Nanobody substitutions against a Thalassovita mediterranea histidine kinase

The nanobody covered a mostly helical surface of a histidine kinase from Thalassovita mediterranea, where aliphatic side chains lay among polar and charged ones. Every structure and binding effect described here was predicted by computation, and none was measured.

Target sequence, possibly a single domain of the kinase: MIVCHEAAKRLQLARWTEEVGVQAVETPEFEQAVSTVLRAPTDWHALVVHLDDGLDRKIVLETLRALRVSCPQLTIVLMCVQQPHNVFGLEQLSLCDVKLKLPVSRRAFQNAVTQCRVNNRFHRAEQGFVEA

Starting nanobody: DVQLVESGGGVVQPGGSLRLSCVASGYTFGLALMGWYRQAPGKEREKVAHIILTSITNYADSAKGRFTISRDESKNTVYLQMNSLRPEDTAAYYCRAFNSYTLVDYWGQGTLVTVSS

Here is the predicted structure of the unmutated complex.
Amino acid sequence: MIVCHEAAKRLQLARWTEEVGVQAVETPEFEQAVSTVLRAPTDWHALVVHLDDGLDRKIVLETLRALRVSCPQLTIVLMCVQQPHNVFGLEQLSLCDVKLKLPVSRRAFQNAVTQCRVNNRFHRAEQGFVEA
Amino acid sequence: DVQLVESGGGVVQPGGSLRLSCVASGYTFGLALMGWYRQAPGKEREKVAHIILTSITNYADSAKGRFTISRDESKNTVYLQMNSLRPEDTAAYYCRAFNSYTLVDYWGQGTLVTVSS
Repeated sequence: MIVCHEAAKRLQLARWTEEVGVQAVETPEFEQAVSTVLRAPTDWHALVVHLDDGLDRKIVLETLRALRVSCPQLTIVLMCVQQPHNVFGLEQLSLCDVKLKLPVSRRAFQNAVTQCRVNNRFHRAEQGFVEA
Repeated sequence: DVQLVESGGGVVQPGGSLRLSCVASGYTFGLALMGWYRQAPGKEREKVAHIILTSITNYADSAKGRFTISRDESKNTVYLQMNSLRPEDTAAYYCRAFNSYTLVDYWGQGTLVTVSS
């Protein structure tokens, strides 16, 4: 599942996903995408979020933190603008399995898609994800 | 700190309905996740339903089509409407809240639901 507000970037990410043999489903609607993935979280390769000015940053970050607790088996890839650490610190473990800096290259994105499930399995083991 | 108080449990016949309520009090800003879990005697605690913010809902397979979770932020309350109740729904039902800013989990003390003829 790919969430991206801008149609051109959304379609580009979908093409890059399919080039590495992963089926792409894409939408500009973040909350709808999350609801869809949560109906069958193990059927999805990953939830991929392109966090730009077209999405509500507060809603996205609050939701991703909640998902890490409520659905630790869901693999999450976050693409966002990095700020100096002392302005906006993002803790990857509390948010996602892979974090990418915008603007994202084809290579970096495709590496993230191929690696993200390994990162999720490793992070769950290291964090000791046990029943809710 | 946050306190969660469940209510609405009781004894009901098969096919009946109950509405559970959970009121959050204290520092309720940032409770991004609220949900209902249950534990039957001799079984592990399992998720029944959760709601993220006000609109993102998820249900266990056993609850789909019978149970509805909803949230009233103005009252700091989450509800579980349980319809078409079955004996296997008999459990202690627990409210959960998660603060996405502090990363702290909160649990209620539970309300008992018994479904028997």

Residues are numbered sequentially along each chain, without an antibody numbering scheme. The starting binder met the target through all three of its binding loops, CDR1, CDR2 and CDR3. A script chose the substitutions, and each variant was built on and compared with the running best, initially the starting design.

1. Ser55→Thr + Tyr101→Leu changed CDR2 and CDR3. Binder Ser55 had hydrogen-bonded to target Glu31, while Tyr101 had rested against target Glu62 and hydrogen-bonded to it. Per the model, the pair probably lowered affinity sharply, and it was dropped. No reliable binding pose emerged. Leucine's side chain cannot hydrogen-bond to a glutamate, a plausible cost, although threonine's extra methyl group may also have contributed.

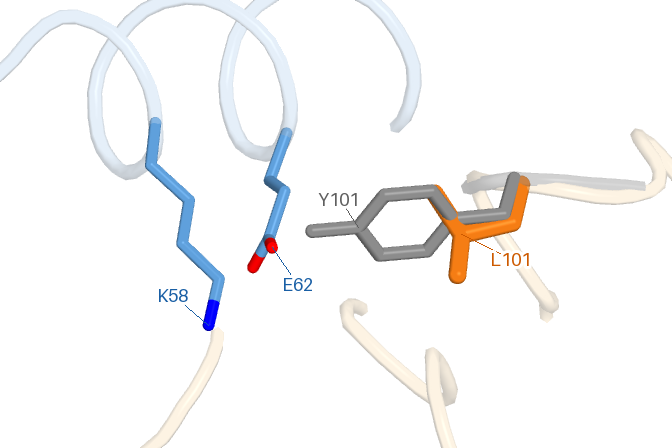
Tyr101→Leu overlaid on the earlier pose near target Lys58 and Glu62, with the old side chain gray, the new one orange and target residues blue. Dashes in these pictures mark polar contacts in a single prediction; the text goes by what most predictions agree on, which may be fewer bonds.

2. Tyr101→Arg + Leu103→Trp replaced the binder's partner for target Glu62 and a CDR3 leucine that had lain against target Ser94. In comparison to the running best, this binder showed a large predicted loss of affinity and was discarded. Its placement on the target was uncertain. Arginine might not have reproduced the tyrosine ring's fit despite its complementary charge, or tryptophan might have been too bulky.

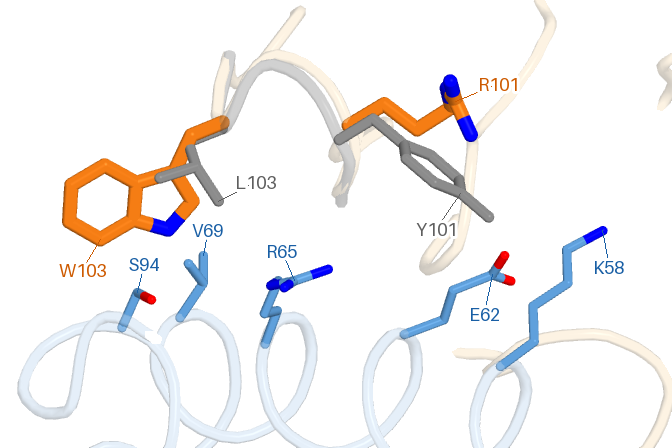
Tyr101→Arg + Leu103→Trp overlaid on the earlier pose, with target Lys58, Glu62, Arg65, Val69 and Ser94.

3. Ile56→Leu altered a CDR2 residue that had contacted target Glu31 and Val34. Its effect on binding was evaluated, and the prediction was strongly unfavorable, so isoleucine stayed. The model found no convincing arrangement for the complex. Since the two residues are equal in size and similarly hydrophobic, the result suggested a need for isoleucine's shape, which branches at the beta carbon, next to the backbone.

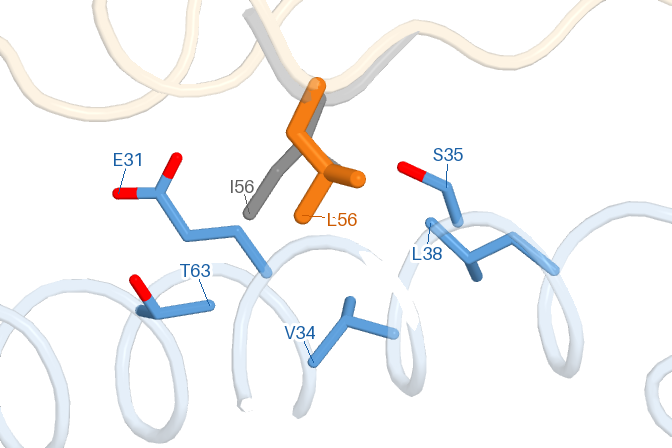
Ile56→Leu overlaid on the earlier pose, among target Glu31, Val34, Ser35, Leu38 and Thr63.

4. Arg96→Leu changed the base of CDR3, where the arginine had only grazed target Val69. In this variant, predicted recognition of the target was improved, and it became the running best. Leu96 made no lasting target contact. Elsewhere, binder Lys47, in the framework, gained a hydrogen bond to the backbone of target Ser70, and binder His50 settled against that serine and hydrogen-bonded to it. Binder Asn58 lost its hydrogen bond to the backbone of target Leu38. The benefit was probably indirect: removing a long, charged side chain may have let the nanobody sit better around Ser70.

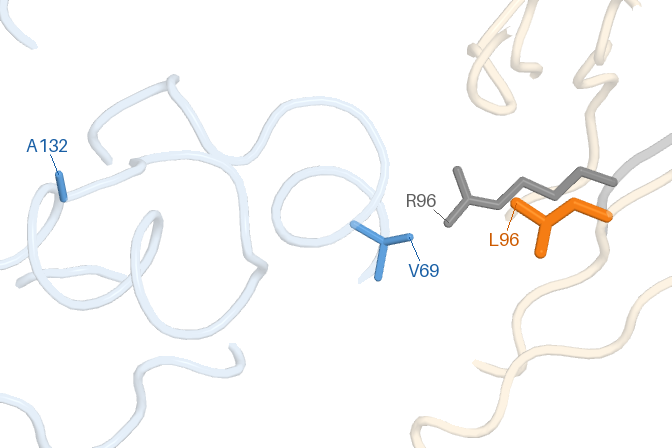
Arg96→Leu, shown with target Val69 and Ala132.

5. Ser100→Ala + Val104→Arg fell within CDR3. Binder Ser100 had leaned on target Arg65, whereas Val104 had no consistent target partner. The predicted change in binding was a large decrease, and neither substitution was kept. Without a trustworthy pose, contacts could not explain the result. An added positive charge on a loop facing Arg65 was one possible cause, but the pair did not separate the two effects.

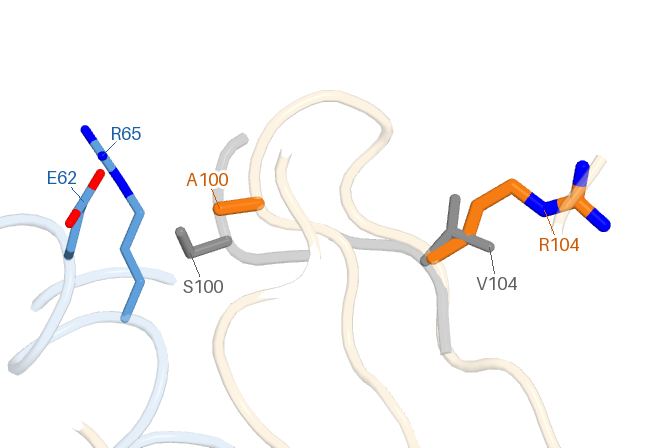
Ser100→Ala + Val104→Arg overlaid on the earlier pose, with target Glu62 and Arg65.

6. Phe98→Ile removed a CDR3 ring that had covered target Ala66 and Val69. Per the model, it probably reduced affinity by a wide margin, so Phe98 remained. The binder could not be placed with confidence. A broad, flat ring can reach over small aliphatic residues on a helix, and the shorter, branched isoleucine likely could not cover the same patch.

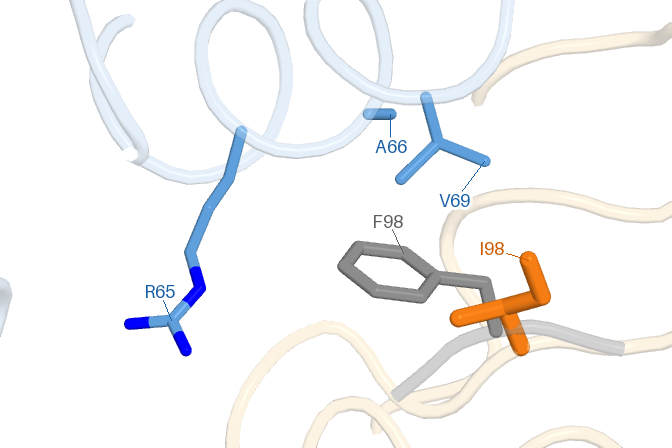
Phe98→Ile beside target Arg65, Ala66 and Val69.

7. Leu33→Ser + Ile56→Leu affected CDR1, where Leu33 had touched target Val69 and Ser70, and CDR2, where Ile56 had touched target Val34. Compared with the running best, the binder carrying both showed a steep loss of computed affinity and was set aside. No dependable pose was found. Serine may have given up useful hydrophobic contact, but Ile56→Leu had already been damaging alone and could have accounted for the loss.

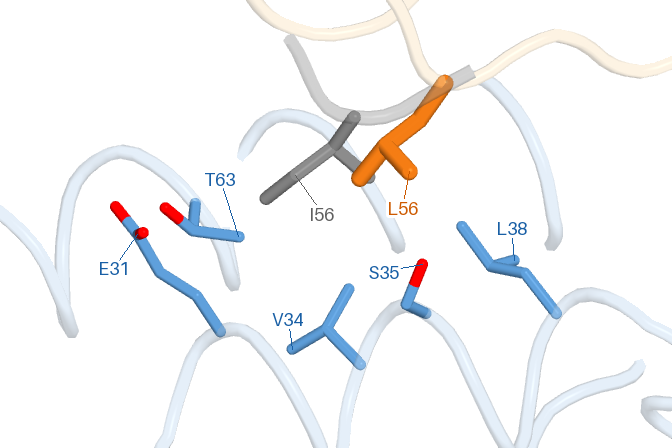
Ile56→Leu with target Glu31, Val34, Ser35, Leu38 and Thr63.

8. Ile52→Tyr enlarged a CDR2 side chain that had nestled among target Thr63, Ala66 and Leu67. The computed verdict on binding was unfavorable, and the substitution was not kept. The binder adopted a different pose, with Tyr52 against target Thr36, Asp43 and Trp44 and hydrogen-bonded to Asp43. The original niche was probably too small for the ring, and the new contacts apparently did not make up for leaving it.

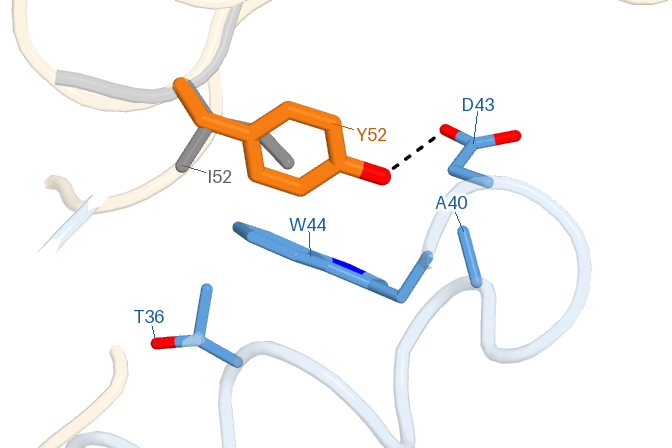
Ile52→Tyr with the old binder overlaid on the new pose, near target Thr36, Ala40, Asp43 and Trp44.

9. Leu33→Gln + Ile56→Phe put an amide where binder Leu33 had met target Val69 and Ser70, and a ring where Ile56 had met target Val34. Modelled recognition of the target was much poorer than in the running best, which stood. The complex had no well-defined geometry. Polarity beside Val69 and crowding near Val34 were both plausible causes, and they could not be told apart.

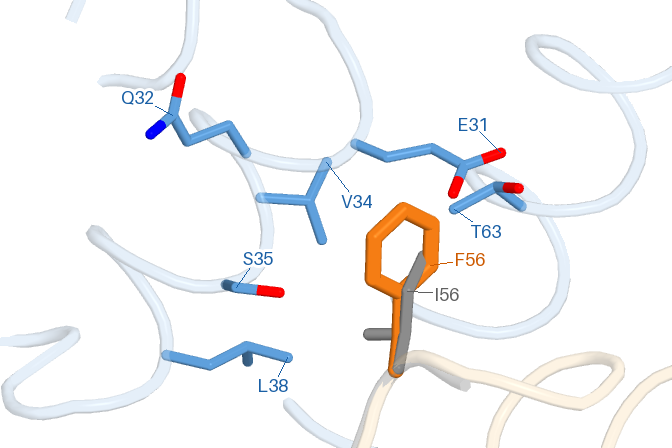
Ile56→Phe overlaid on the earlier pose, with target Glu31, Gln32, Val34, Ser35, Leu38 and Thr63.

10. Ile56→Val + Tyr101→Asp shortened the binder residue lying on target Val34 and replaced the tyrosine bonded to target Glu62. The predicted change in binding was a decrease, and the pair was dropped. Val56 only brushed target Glu31, Val34, Ser35 and Leu38. Asp101 formed a salt bridge with target Arg65 but sat close to the likewise negative Glu62, against which binder Ala32 now rested. Charge repulsion and looser packing may have outweighed the salt bridge.

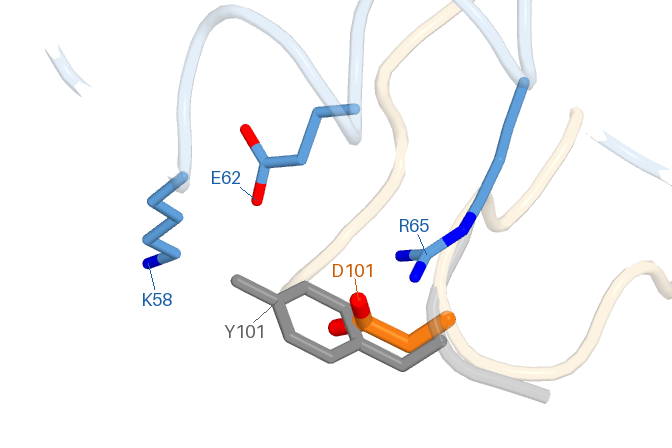
Tyr101→Asp beside target Lys58, Glu62 and Arg65.

11. Ala32→Val + Thr57→Trp added bulk in CDR1 and CDR2. Binder Ala32 had made glancing contact with target Glu62 and Ala66, as had Thr57 with target Leu38. Per the model, the pair probably weakened affinity greatly, and it was not carried forward. No credible pose resulted. Light contact need not mean spare room, and either larger side chain could have crowded the interface or distorted its own loop.

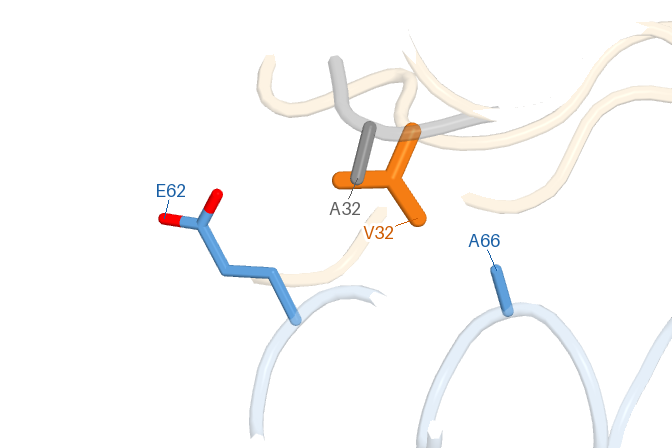
Ala32→Val next to target Glu62 and Ala66.

12. Ile52→Val + Asn58→Leu lay in CDR2. Binder Ile52 had fitted against target Thr63, Ala66 and Leu67, while Asn58 had touched target Leu38 and hydrogen-bonded to the backbone and side chain of target Ser70. Relative to the running best, this binder showed a large predicted loss of affinity and was discarded. Val52 kept Thr63 and Ala66 but no longer reached Leu67. Leu58 contacted target Leu38 and Cys71 without bonding to Ser70, and binder Ala32 gained contact with target Glu62. The missing hydrogen bonds, the reduced packing or both probably caused the loss.

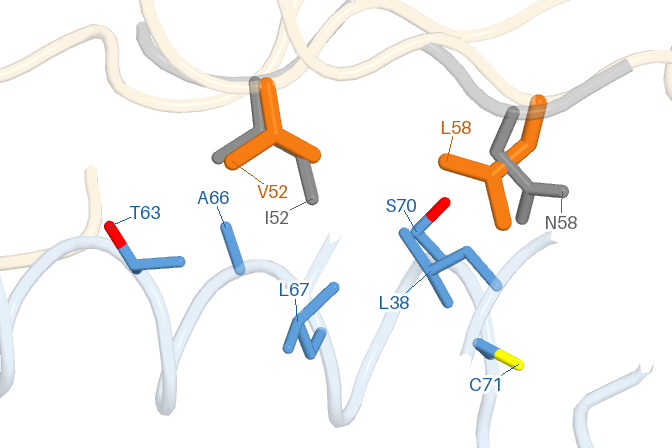
Ile52→Val + Asn58→Leu with target Leu38, Thr63, Ala66, Leu67, Ser70 and Cys71.

13. Phe98→Tyr + Ser100→Ala added a hydroxyl to the CDR3 ring over target Ala66 and Val69 and removed one from the residue against target Arg65. The pair's effect on binding was predicted to be favorable, and the variant became the running best. Tyr98 preserved the ring's contacts, while Ala100 lay against target Glu62 as well as Arg65. Alanine may have suited the nonpolar stems of those charged side chains, but neither substitution was tested alone, so the credit belonged to the pair.

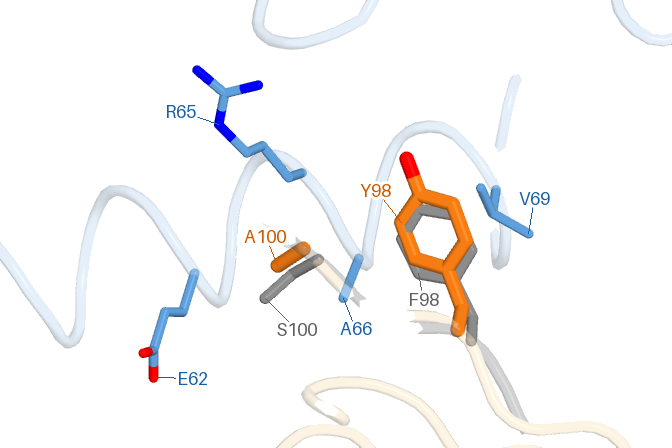
Phe98→Tyr + Ser100→Ala with target Glu62, Arg65, Ala66 and Val69.

14. Ala32→Leu + Leu103→Pro changed a CDR1 alanine that by now rested on target Glu62 and a CDR3 leucine that skimmed target Arg65 and Ser94. In this variant, predicted recognition was far poorer, and the running best was retained. Leu32 still touched Glu62, but Pro103 had no stable target contact. Binder Tyr98 lost its packing with target Ala66, as did Ala100 with Glu62, although binder Lys64 gained a hydrogen bond to the backbone of target Arg39. Proline's constrained backbone or leucine's bulk may have displaced CDR3.

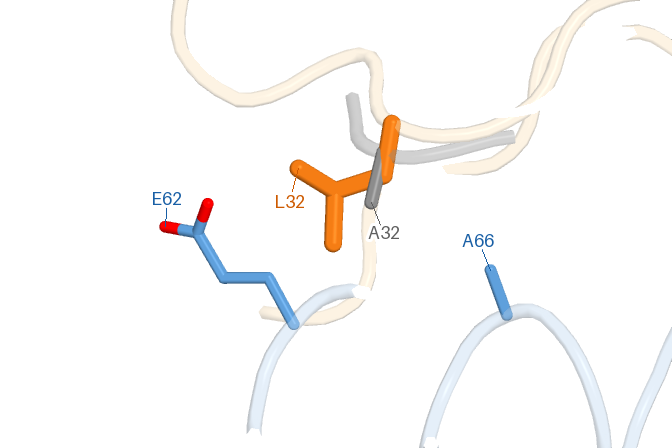
Ala32→Leu beside target Glu62 and Ala66.

15. Ile52→Val + Tyr101→Lys trimmed the binder residue seated on target Thr63, Ala66 and Leu67 and put a positive charge where tyrosine had bonded to target Glu62. The computed change in binding was a large decrease, and the pair was dropped. The pose shifted, leaving Val52 in faint contact with target Val34, Ser35 and Leu38. Lys101 lay against target Pro72 and made backbone hydrogen bonds with target Ser70 and Gln73, without pairing with Glu62. Binder Leu33 came off Ser70, and Asn58 off Leu38. Altering both anchoring residues probably let the binder slide.

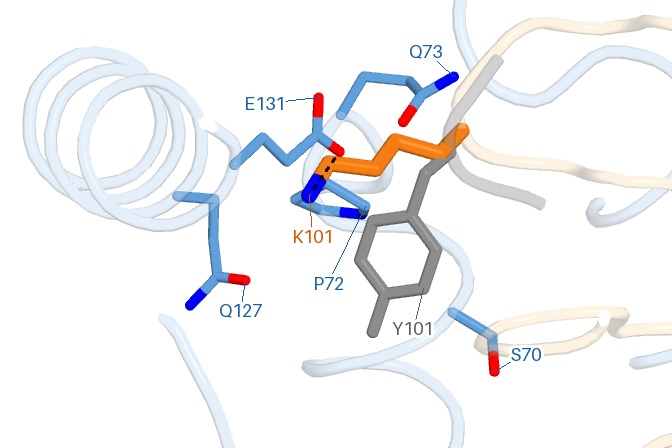
Tyr101→Lys with the old binder overlaid on the new pose, near target Ser70, Pro72, Gln73, Gln127 and Glu131.

The best design overall was variant 13, carrying Arg96→Leu + Phe98→Tyr + Ser100→Ala. It was predicted to bind far better than the starting design, with moderate confidence in its modelled interface.

Final nanobody: DVQLVESGGGVVQPGGSLRLSCVASGYTFGLALMGWYRQAPGKEREKVAHIILTSITNYADSAKGRFTISRDESKNTVYLQMNSLRPEDTAAYYCLAYNAYTLVDYWGQGTLVTVSS

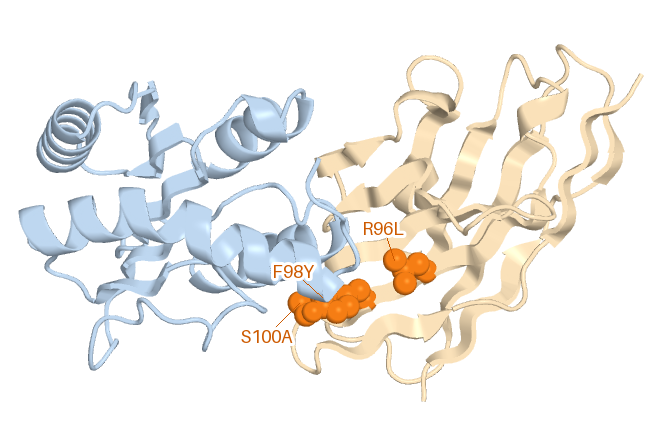
The whole final complex, with the target pale blue, the binder pale orange and the side chains that differ from the start as orange spheres.

The predictions favored closely fitted hydrophobic side chains on the binder: Ile52 against target Thr63, Ala66 and Leu67, Ile56 against target Val34, and an aromatic ring at position 98 over target Ala66 and Val69. Single substitutions supported each of these. The favored design also surrounded target Ser70 with binder Leu33 and the hydrogen-bonding Lys47, His50 and Asn58, helped, apparently indirectly, by leucine in place of arginine at position 96. Near target Glu62 and Arg65, it had small residues at binder positions 32 and 100 and a hydrogen-bonding tyrosine at 101.

The predictions disfavored tyrosine at binder position 52, leucine at 56 and isoleucine at 98. On the weaker evidence of paired substitutions, they also argued against replacing Tyr101 with leucine or either charge, making position 33 polar, shortening Ile52 or Ile56, removing the amide of Asn58, enlarging Ala32, and putting tryptophan or proline at 103.